The target was an SCP2 domain-containing protein from Archaea.

Target sequence: MVDQDLLTTIKTKLNEGGSDTLDDSLKILELYKQISSEVKGLHEEFEDMAMLDMEFLGQIIISDENNKKLWVKFKEGSVDYGDDEVENPTLIFKTSSSTFTGILFGQIEISSAHEAGDVSFDGKGEELMDFQAITSIINDFIQNL

Starting binder: MKKLSPEEKVKQISQAVRNYENVMSFLDRNFEKAVERVEREPGSEKALEDLVMKSDIIANMAGRKTRQFVERIKEILAA

The predicted pose of the binder on its target:
Amino acid sequence: MVDQDLLTTIKTKLNEGGSDTLDDSLKILELYKQISSEVKGLHEEFEDMAMLDMEFLGQIIISDENNKKLWVKFKEGSVDYGDDEVENPTLIFKTSSSTFTGILFGQIEISSAHEAGDVSFDGKGEELMDFQAITSIINDFIQNL
Amino acid sequence: MKKLSPEEKVKQISQAVRNYENVMSFLDRNFEKAVERVEREPGSEKALEDLVMKSDIIANMAGRKTRQFVERIKEILAA
Repeated sequence: MVDQDLLTTIKTKLNEGGSDTLDDSLKILELYKQISSEVKGLHEEFEDMAMLDMEFLGQIIISDENNKKLWVKFKEGSVDYGDDEVENPTLIFKTSSSTFTGILFGQIEISSAHEAGDVSFDGKGEELMDFQAITSIINDFIQNL
Repeated sequence: MKKLSPEEKVKQISQAVRNYENVMSFLDRNFEKAVERVEREPGSEKALEDLVMKSDIIANMAGRKTRQFVERIKEILAA
């Protein structure tokens, strides 16, 4: 079951100007996980992403939290995340807590942040854009619930 | 809802356009992967079935994202 207080909180922030705190990044990732796991095969957006083989495994390093390591995985329409180092990430990127949160909430466009030096990454730029495209699709779904 | 200055409206429209472009580019890349599979595997019934299925899914998703983009622009202009 999706936590309704969490859904309301995140939906409001997506509609009203986003967020810049790491805690809110973790909350929106938790919402992604709950929605994707609770509604398997029932919501067209997630079914479509699974059928297109949209996939991502990112290692994120939060520079202003003592290089805290997070991971985010998207596969077969499901989102998972954690606070560990992962093996064989498709992308590794390093950023601040406020920039990471702004990217997740759609307040910060990734290519602009990279040009400004607010994101550094190991991998091709296409993979970084794929992360933003996937989160944008899910955020639009959340906003329309 | 706050009133937006013309400069704030331009900024938000620019962000919406870049987001829309990123999603459409991503869908186009996924379509191209299915086409490339058919080219690599000529005569494969499974590759053809994959292309047909993904074409339909991509078309439907693109339509949804385009409508959402238009509504977002209307919302910004009315703010």

All structures and changes in binding described here were computed, not measured.

The first design made the replacement K65->R in the binder's second helix, where the lysine formed salt bridges with the target's E45 and D140 and lay against I137. Basically, the replacement left predicted binding where it was. Arginine kept only the E45 bridge, while the binder's N19 and N22 gained hydrogen bonds, perhaps in compensation. The starting binder was retained.

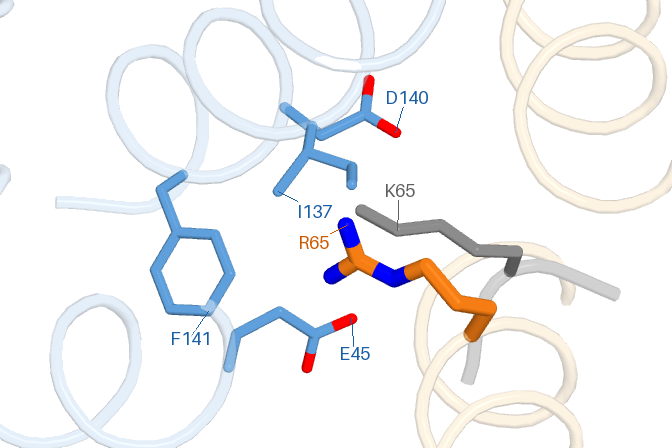
K65->R near target E45, I137, D140 and F141, with the old side chain gray, the new one orange and target residues blue. Throughout, dashed lines are the polar contacts of just the one model drawn; the text goes by what most predictions agree on, which may be fewer bonds.

R29->N altered a first-helix arginine that paired with the target's D130. With it in place, the binder was predicted to fall far short of the starting design. No reliable bound arrangement emerged, probably because short, neutral asparagine could not reproduce the salt bridge.

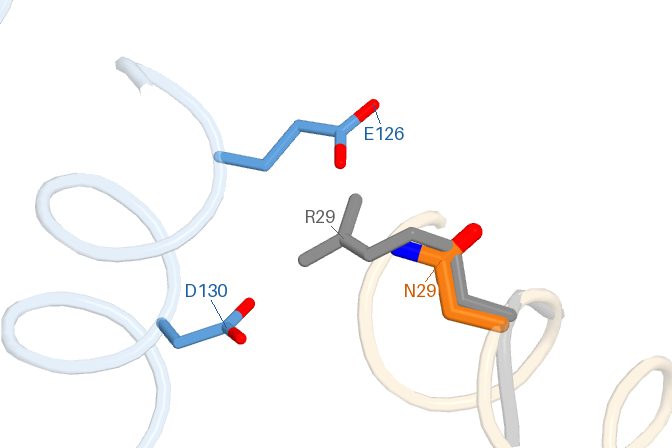
R29->N overlaid on the earlier pose, beside target E126 and D130.

Q68->E replaced a second-helix glutamine resting against the target's D140. In this variant, predicted recognition improved, and it became the best design so far. The glutamate made no lasting contact, so any benefit was presumably indirect. The binder's R18 gained a hydrogen bond to the backbone of target G106 and its N19 engaged S136 and D140, although its R64 lost E44.

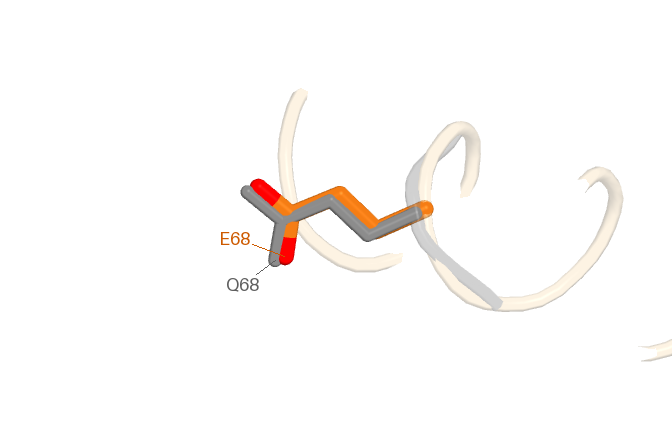
Q68->E, with the old binder overlaid on the new pose and no target residue close enough to draw.

I57->L + E75->R changed two second-helix residues. The isoleucine had nestled against the target's D48, M51 and L52, whereas the glutamate only grazed N144. Together they pushed predicted binding sharply downward. Leucine merely brushed target E47 and D48, and arginine remained peripheral. The patch may have needed isoleucine's branching pattern, but neither replacement was tested alone.

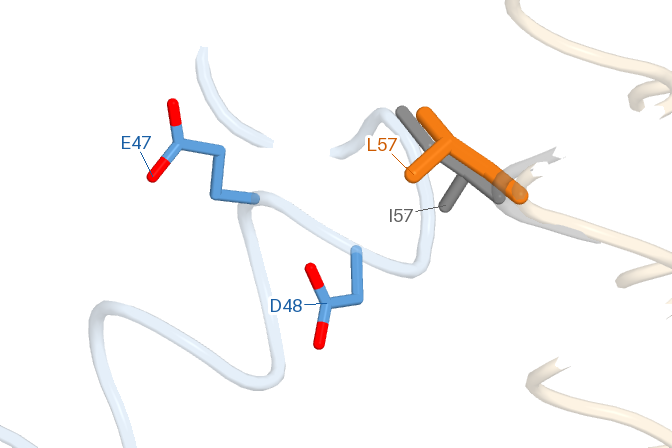
I57->L near target E47 and D48, with the old binder overlaid on the new pose.

F26->V + K33->N altered the first helix, where the phenylalanine touched the target's M49, L52, M54, D130 and A133 and the lysine paired with E126. With both in place, the binder roughly matched the best design so far in the predictions. Valine touched target M54, M129 and A133. Asparagine hardly reached E126, but the binder's R29 took up contact there, possibly offsetting the loss. The pair was not kept.

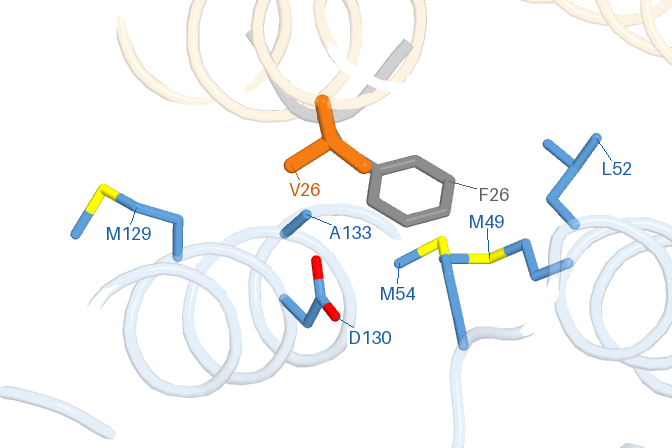
F26->V among target M49, L52, M54, M129, D130 and A133.

In Q15->R + K65->R, the first-helix glutamine had hydrogen-bonded to the backbone of target G106, and the lysine had contacted E45 and I137. Predicted recognition was far poorer than in the best design so far, with no dependable placement on the target. Since K65->R had been tolerated in the starting binder, suspicion fell on the longer, charged residue at position 15, though it was never tested alone.

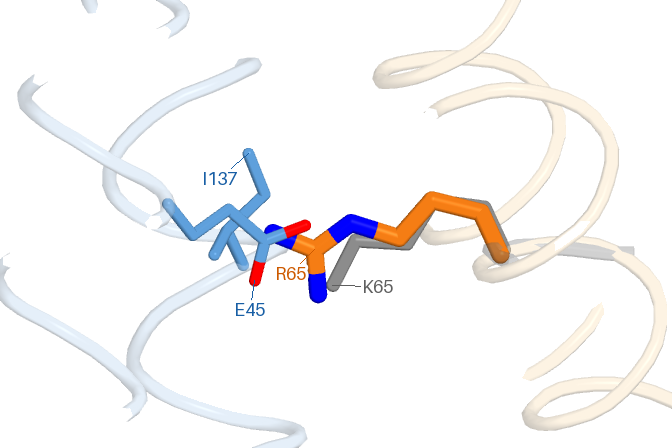
K65->R overlaid on the earlier pose, beside target E45 and I137.

K33->E reversed the charge of the binder's partner for target E126. The replacement drove predicted binding steeply downward, and no convincing complex formed. Because neutral asparagine had been tolerated alongside F26->V, repulsion from E126 was a likelier cause than loss of the salt bridge alone.

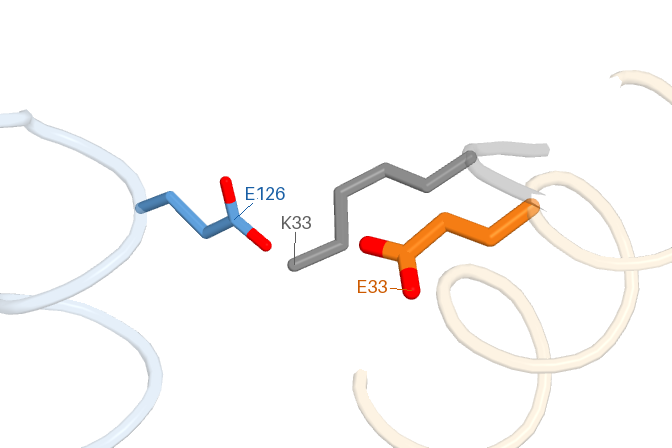
K33->E and target E126.

N19->D + K65->I changed the first-helix asparagine that hydrogen-bonded to the target's S136 and D140, along with the lysine bridging to E45. With these in place, the binder was predicted to perform far below the best design so far. It shifted on the target, leaving aspartate barely reaching S136 and isoleucine without a stable partner. Aspartate lacks asparagine's hydrogen-bond donor and isoleucine cannot pair with an acid, so either could have contributed.

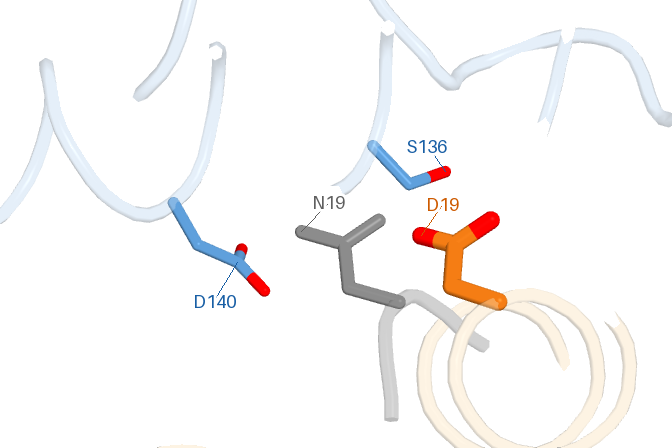
N19->D near target S136 and D140.

V10->E + M61->R replaced a first-helix valine with no regular target contact and a second-helix methionine lying against the target's E45 and M49. Predicted recognition was much poorer in this variant. Arginine formed salt bridges with target E45 and D48, but the binder's R64 lost D48, its N19 lost D140, and its E68 came near the like-charged D140. The new bridges may have come at the expense of existing contacts, although the added glutamate, still away from the target, could also have been responsible.

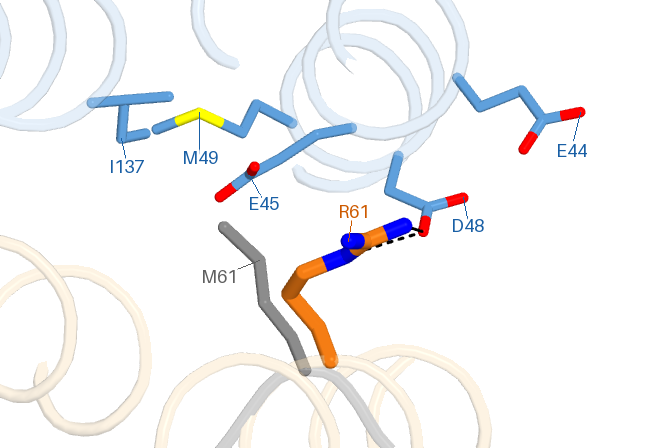
M61->R among target E44, E45, D48, M49 and I137.

E68->F put an aromatic ring where the binder's glutamate had no persistent contact. It lowered predicted binding greatly. The binder adopted a different pose, with the ring against the target's L52 and D53. In this background, the added hydrophobic surface may have favored a competing, poorer arrangement.

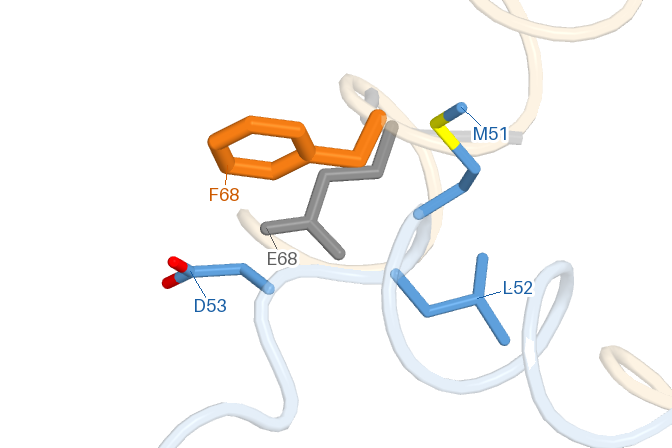
E68->F near target M51, L52 and D53, with the old binder overlaid on the new pose.

M53->E + F69->L changed a second-helix methionine touching the target's M51 and a phenylalanine outside the interface. So modified, the binder was predicted to be about level with the best design so far. Glutamate scarcely touched M51 and leucine found no partner, suggesting that the methionine contact was dispensable. Neither replacement was carried forward.

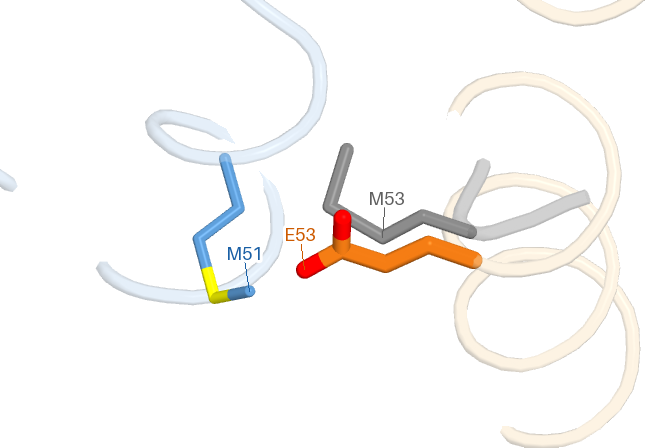
M53->E beside target M51.

R29->Q exchanged the binder arginine that lay along the target's M129 and paired with D130. Predicted recognition fell far below that of the best design so far. Glutamine preserved the M129 contact but not the salt bridge, and the binder's R18 also lost its bridge to E109. Together with the asparagine result, this pointed to a need for positive charge at position 29.

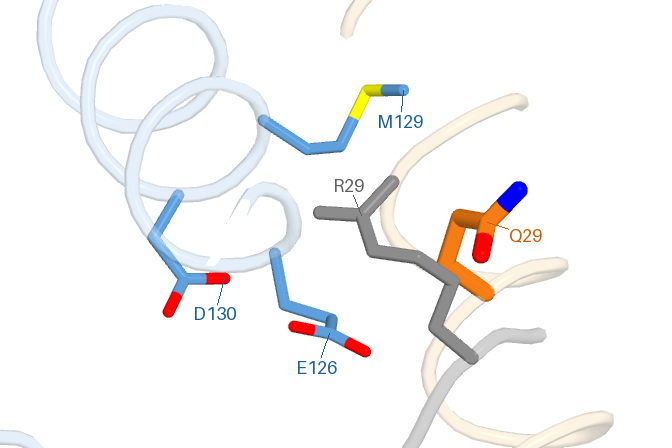
R29->Q near target E126, M129 and D130.

I13->V shortened a first-helix residue that made no sustained contact with the target. Predicted binding basically stayed put. Valine was equally uninvolved, as expected of a conservative change outside the interface, and isoleucine was retained.

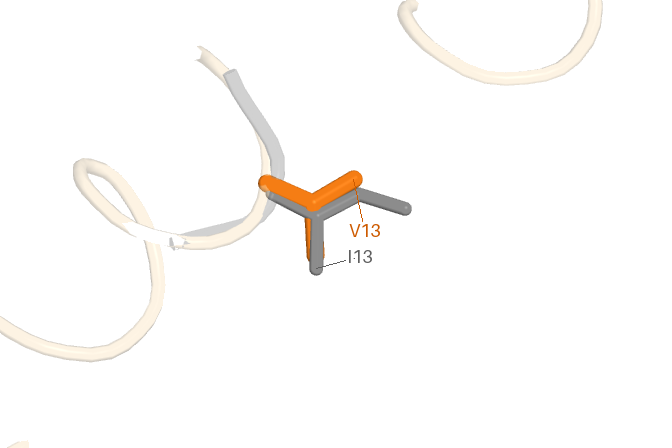
I13->V, with no target residue close enough to draw.

K11->M replaced a first-helix lysine that skimmed the target's E16 and G17. With methionine there, the binder was predicted to match the best design so far. The new side chain settled against target N15 and G17, but this peripheral contact apparently added little and was not kept.

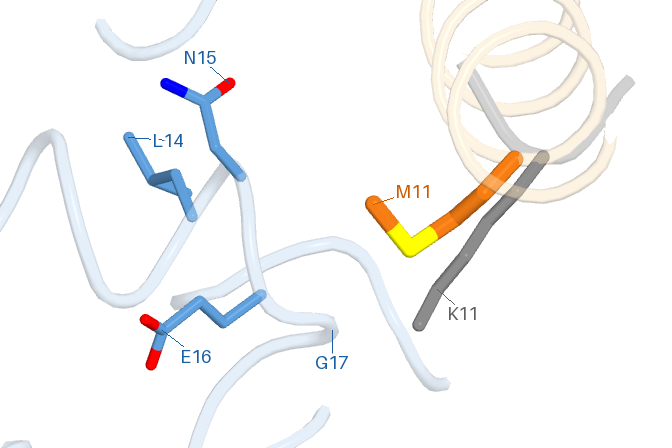
K11->M near target L14, N15, E16 and G17.

F26->V was then tried alone, removing the binder's ring from among the target's M49, L52, M54, D130 and A133. Predicted recognition was about equal to that of the best design so far. Valine held on to M54 and A133, and the binder's R29 again engaged E126. A smaller hydrophobic residue thus seemed sufficient, though phenylalanine stayed.

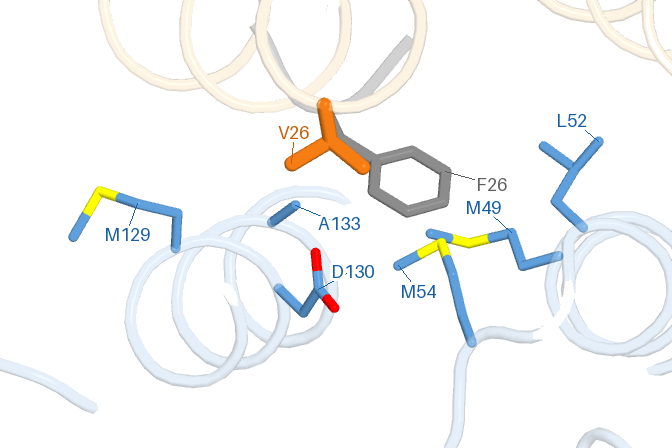
F26->V among target M49, L52, M54, M129, D130 and A133.

In N30->R + K65->R, the first-helix asparagine had touched the target's L52 and hydrogen-bonded to its backbone, while the lysine had contacted E45 and I137. The pair pushed predicted binding upward and became the best design so far. The binder's R30 hydrogen-bonded to the backbones of target L52 and D53 and formed salt bridges with E126 and D130, while R65 kept the E45 bridge. Arginine's reach across these two parts of the target plausibly explained the gain, although N30->R was not tested separately.

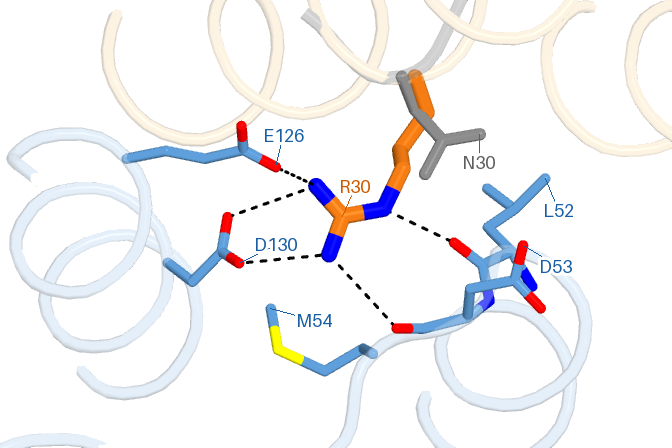
N30->R among target L52, D53, M54, E126 and D130.

M61->R + E68->F came next. By now the binder's methionine lay against the target's D48 and M49, and its glutamate hydrogen-bonded to N144. With both replacements, the binder was predicted to outperform the best design so far, and took its place. Its R61 paired with target D48 while touching E45 and M49, F68 rested on D140 and N144, and R65 gained a bridge to D140, although R64 lost E45.

Both replacements had appeared in much poorer designs. Here, removing E68 may have avoided the repulsion seen earlier with R61, and the added arginines may have held the pose that F68 had previously upset. Neither could be credited alone.

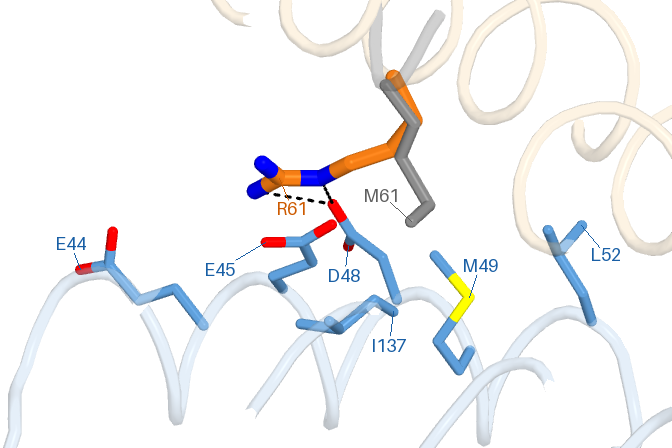
M61->R among target E44, E45, D48, M49, L52 and I137.

R30->K + F68->Q replaced the binder arginine linking the target's L52 and D53 to E126 and D130, and the ring resting on D140 and N144. Predicted recognition was poorer than in the best design so far. Lysine kept the L52 contact and D130 bridge but lost the backbone hydrogen bonds and E126, while glutamine found no steady partner. Charge alone seemed not to substitute for arginine's broad hydrogen-bonding group, though losing the ring may also have mattered.

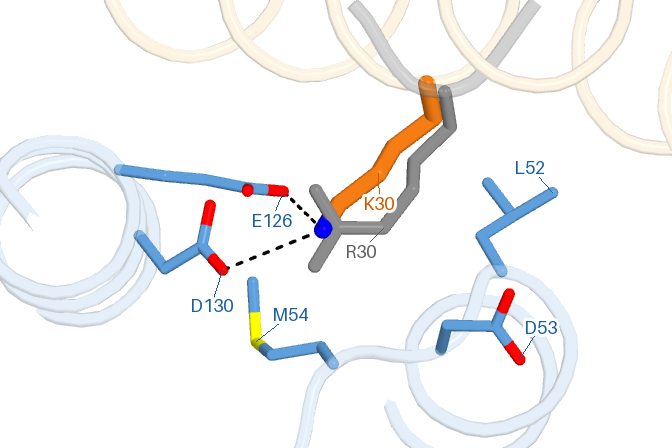
R30->K among target L52, D53, M54, E126 and D130.

K33->Y replaced the binder lysine paired with target E126. It left predicted binding essentially unchanged. Tyrosine lay against E126 and hydrogen-bonded to it, while the binder's R30 lost its bridge there. A neutral hydrogen-bond donor evidently could serve at this position, but lysine was retained.

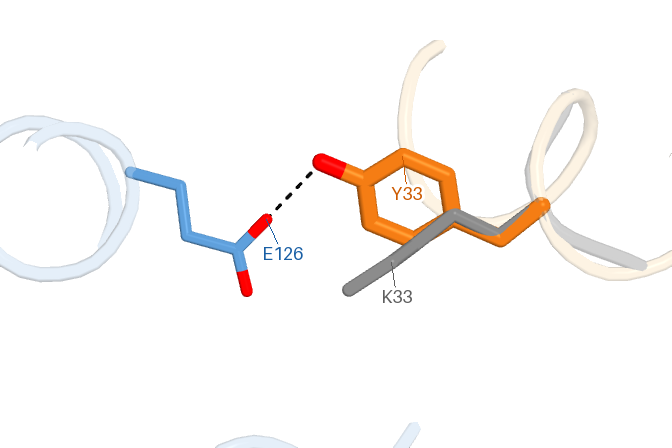
K33->Y beside target E126.

The best design overall carried N30->R + M61->R + K65->R + Q68->F, with position 68 having passed through glutamate. It was predicted to bind far better than the starting binder, and its interface was modelled with confidence.

Final binder: MKKLSPEEKVKQISQAVRNYENVMSFLDRRFEKAVERVEREPGSEKALEDLVMKSDIIANRAGRRTRFFVERIKEILAA

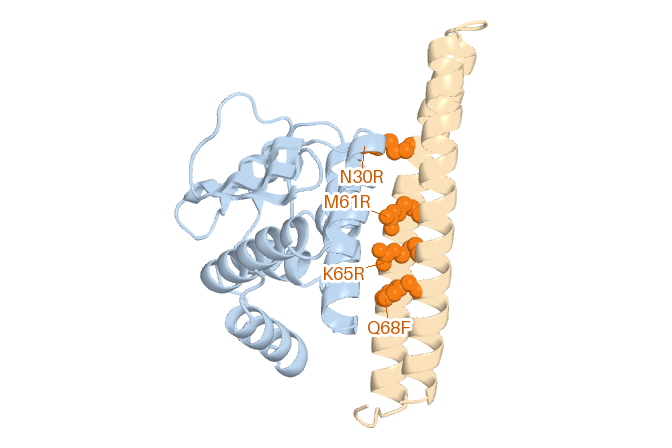
The final complex, with the target pale blue, the binder pale orange and side chains that differ from the start as orange spheres.

The predictions favored a binder that surrounded a hydrophobic patch with long, positively charged side chains. On the first helix, they favored arginine at 29 for the target's D130, and arginine at 30 to link E126 and D130 with the backbone of L52 and D53. On the second, arginines at 61 and 65 met the target's D48, E45 and D140, with phenylalanine at 68 against D140 and N144. That ring was favored only in combination with the added arginines.

At the hydrophobic patch, the best model kept the binder's I57 against target M51 and L52, while position 26 accepted phenylalanine or valine against M54 and A133. The binder's Q15 and N19 supplied hydrogen bonds to the target's G106 backbone and to S136 and D140. Binder positions 11, 13, 53 and 69 tolerated the replacements tried, and 33 accepted positive or neutral polar residues.

The predictions argued most clearly against neutral amides at 29 and an acid at 33. On the less certain evidence of paired replacements, they also disfavored arginine at 15, aspartate at 19, leucine at 57 and isoleucine at 65. They favored added contacts only where the rest of the interface could accommodate them.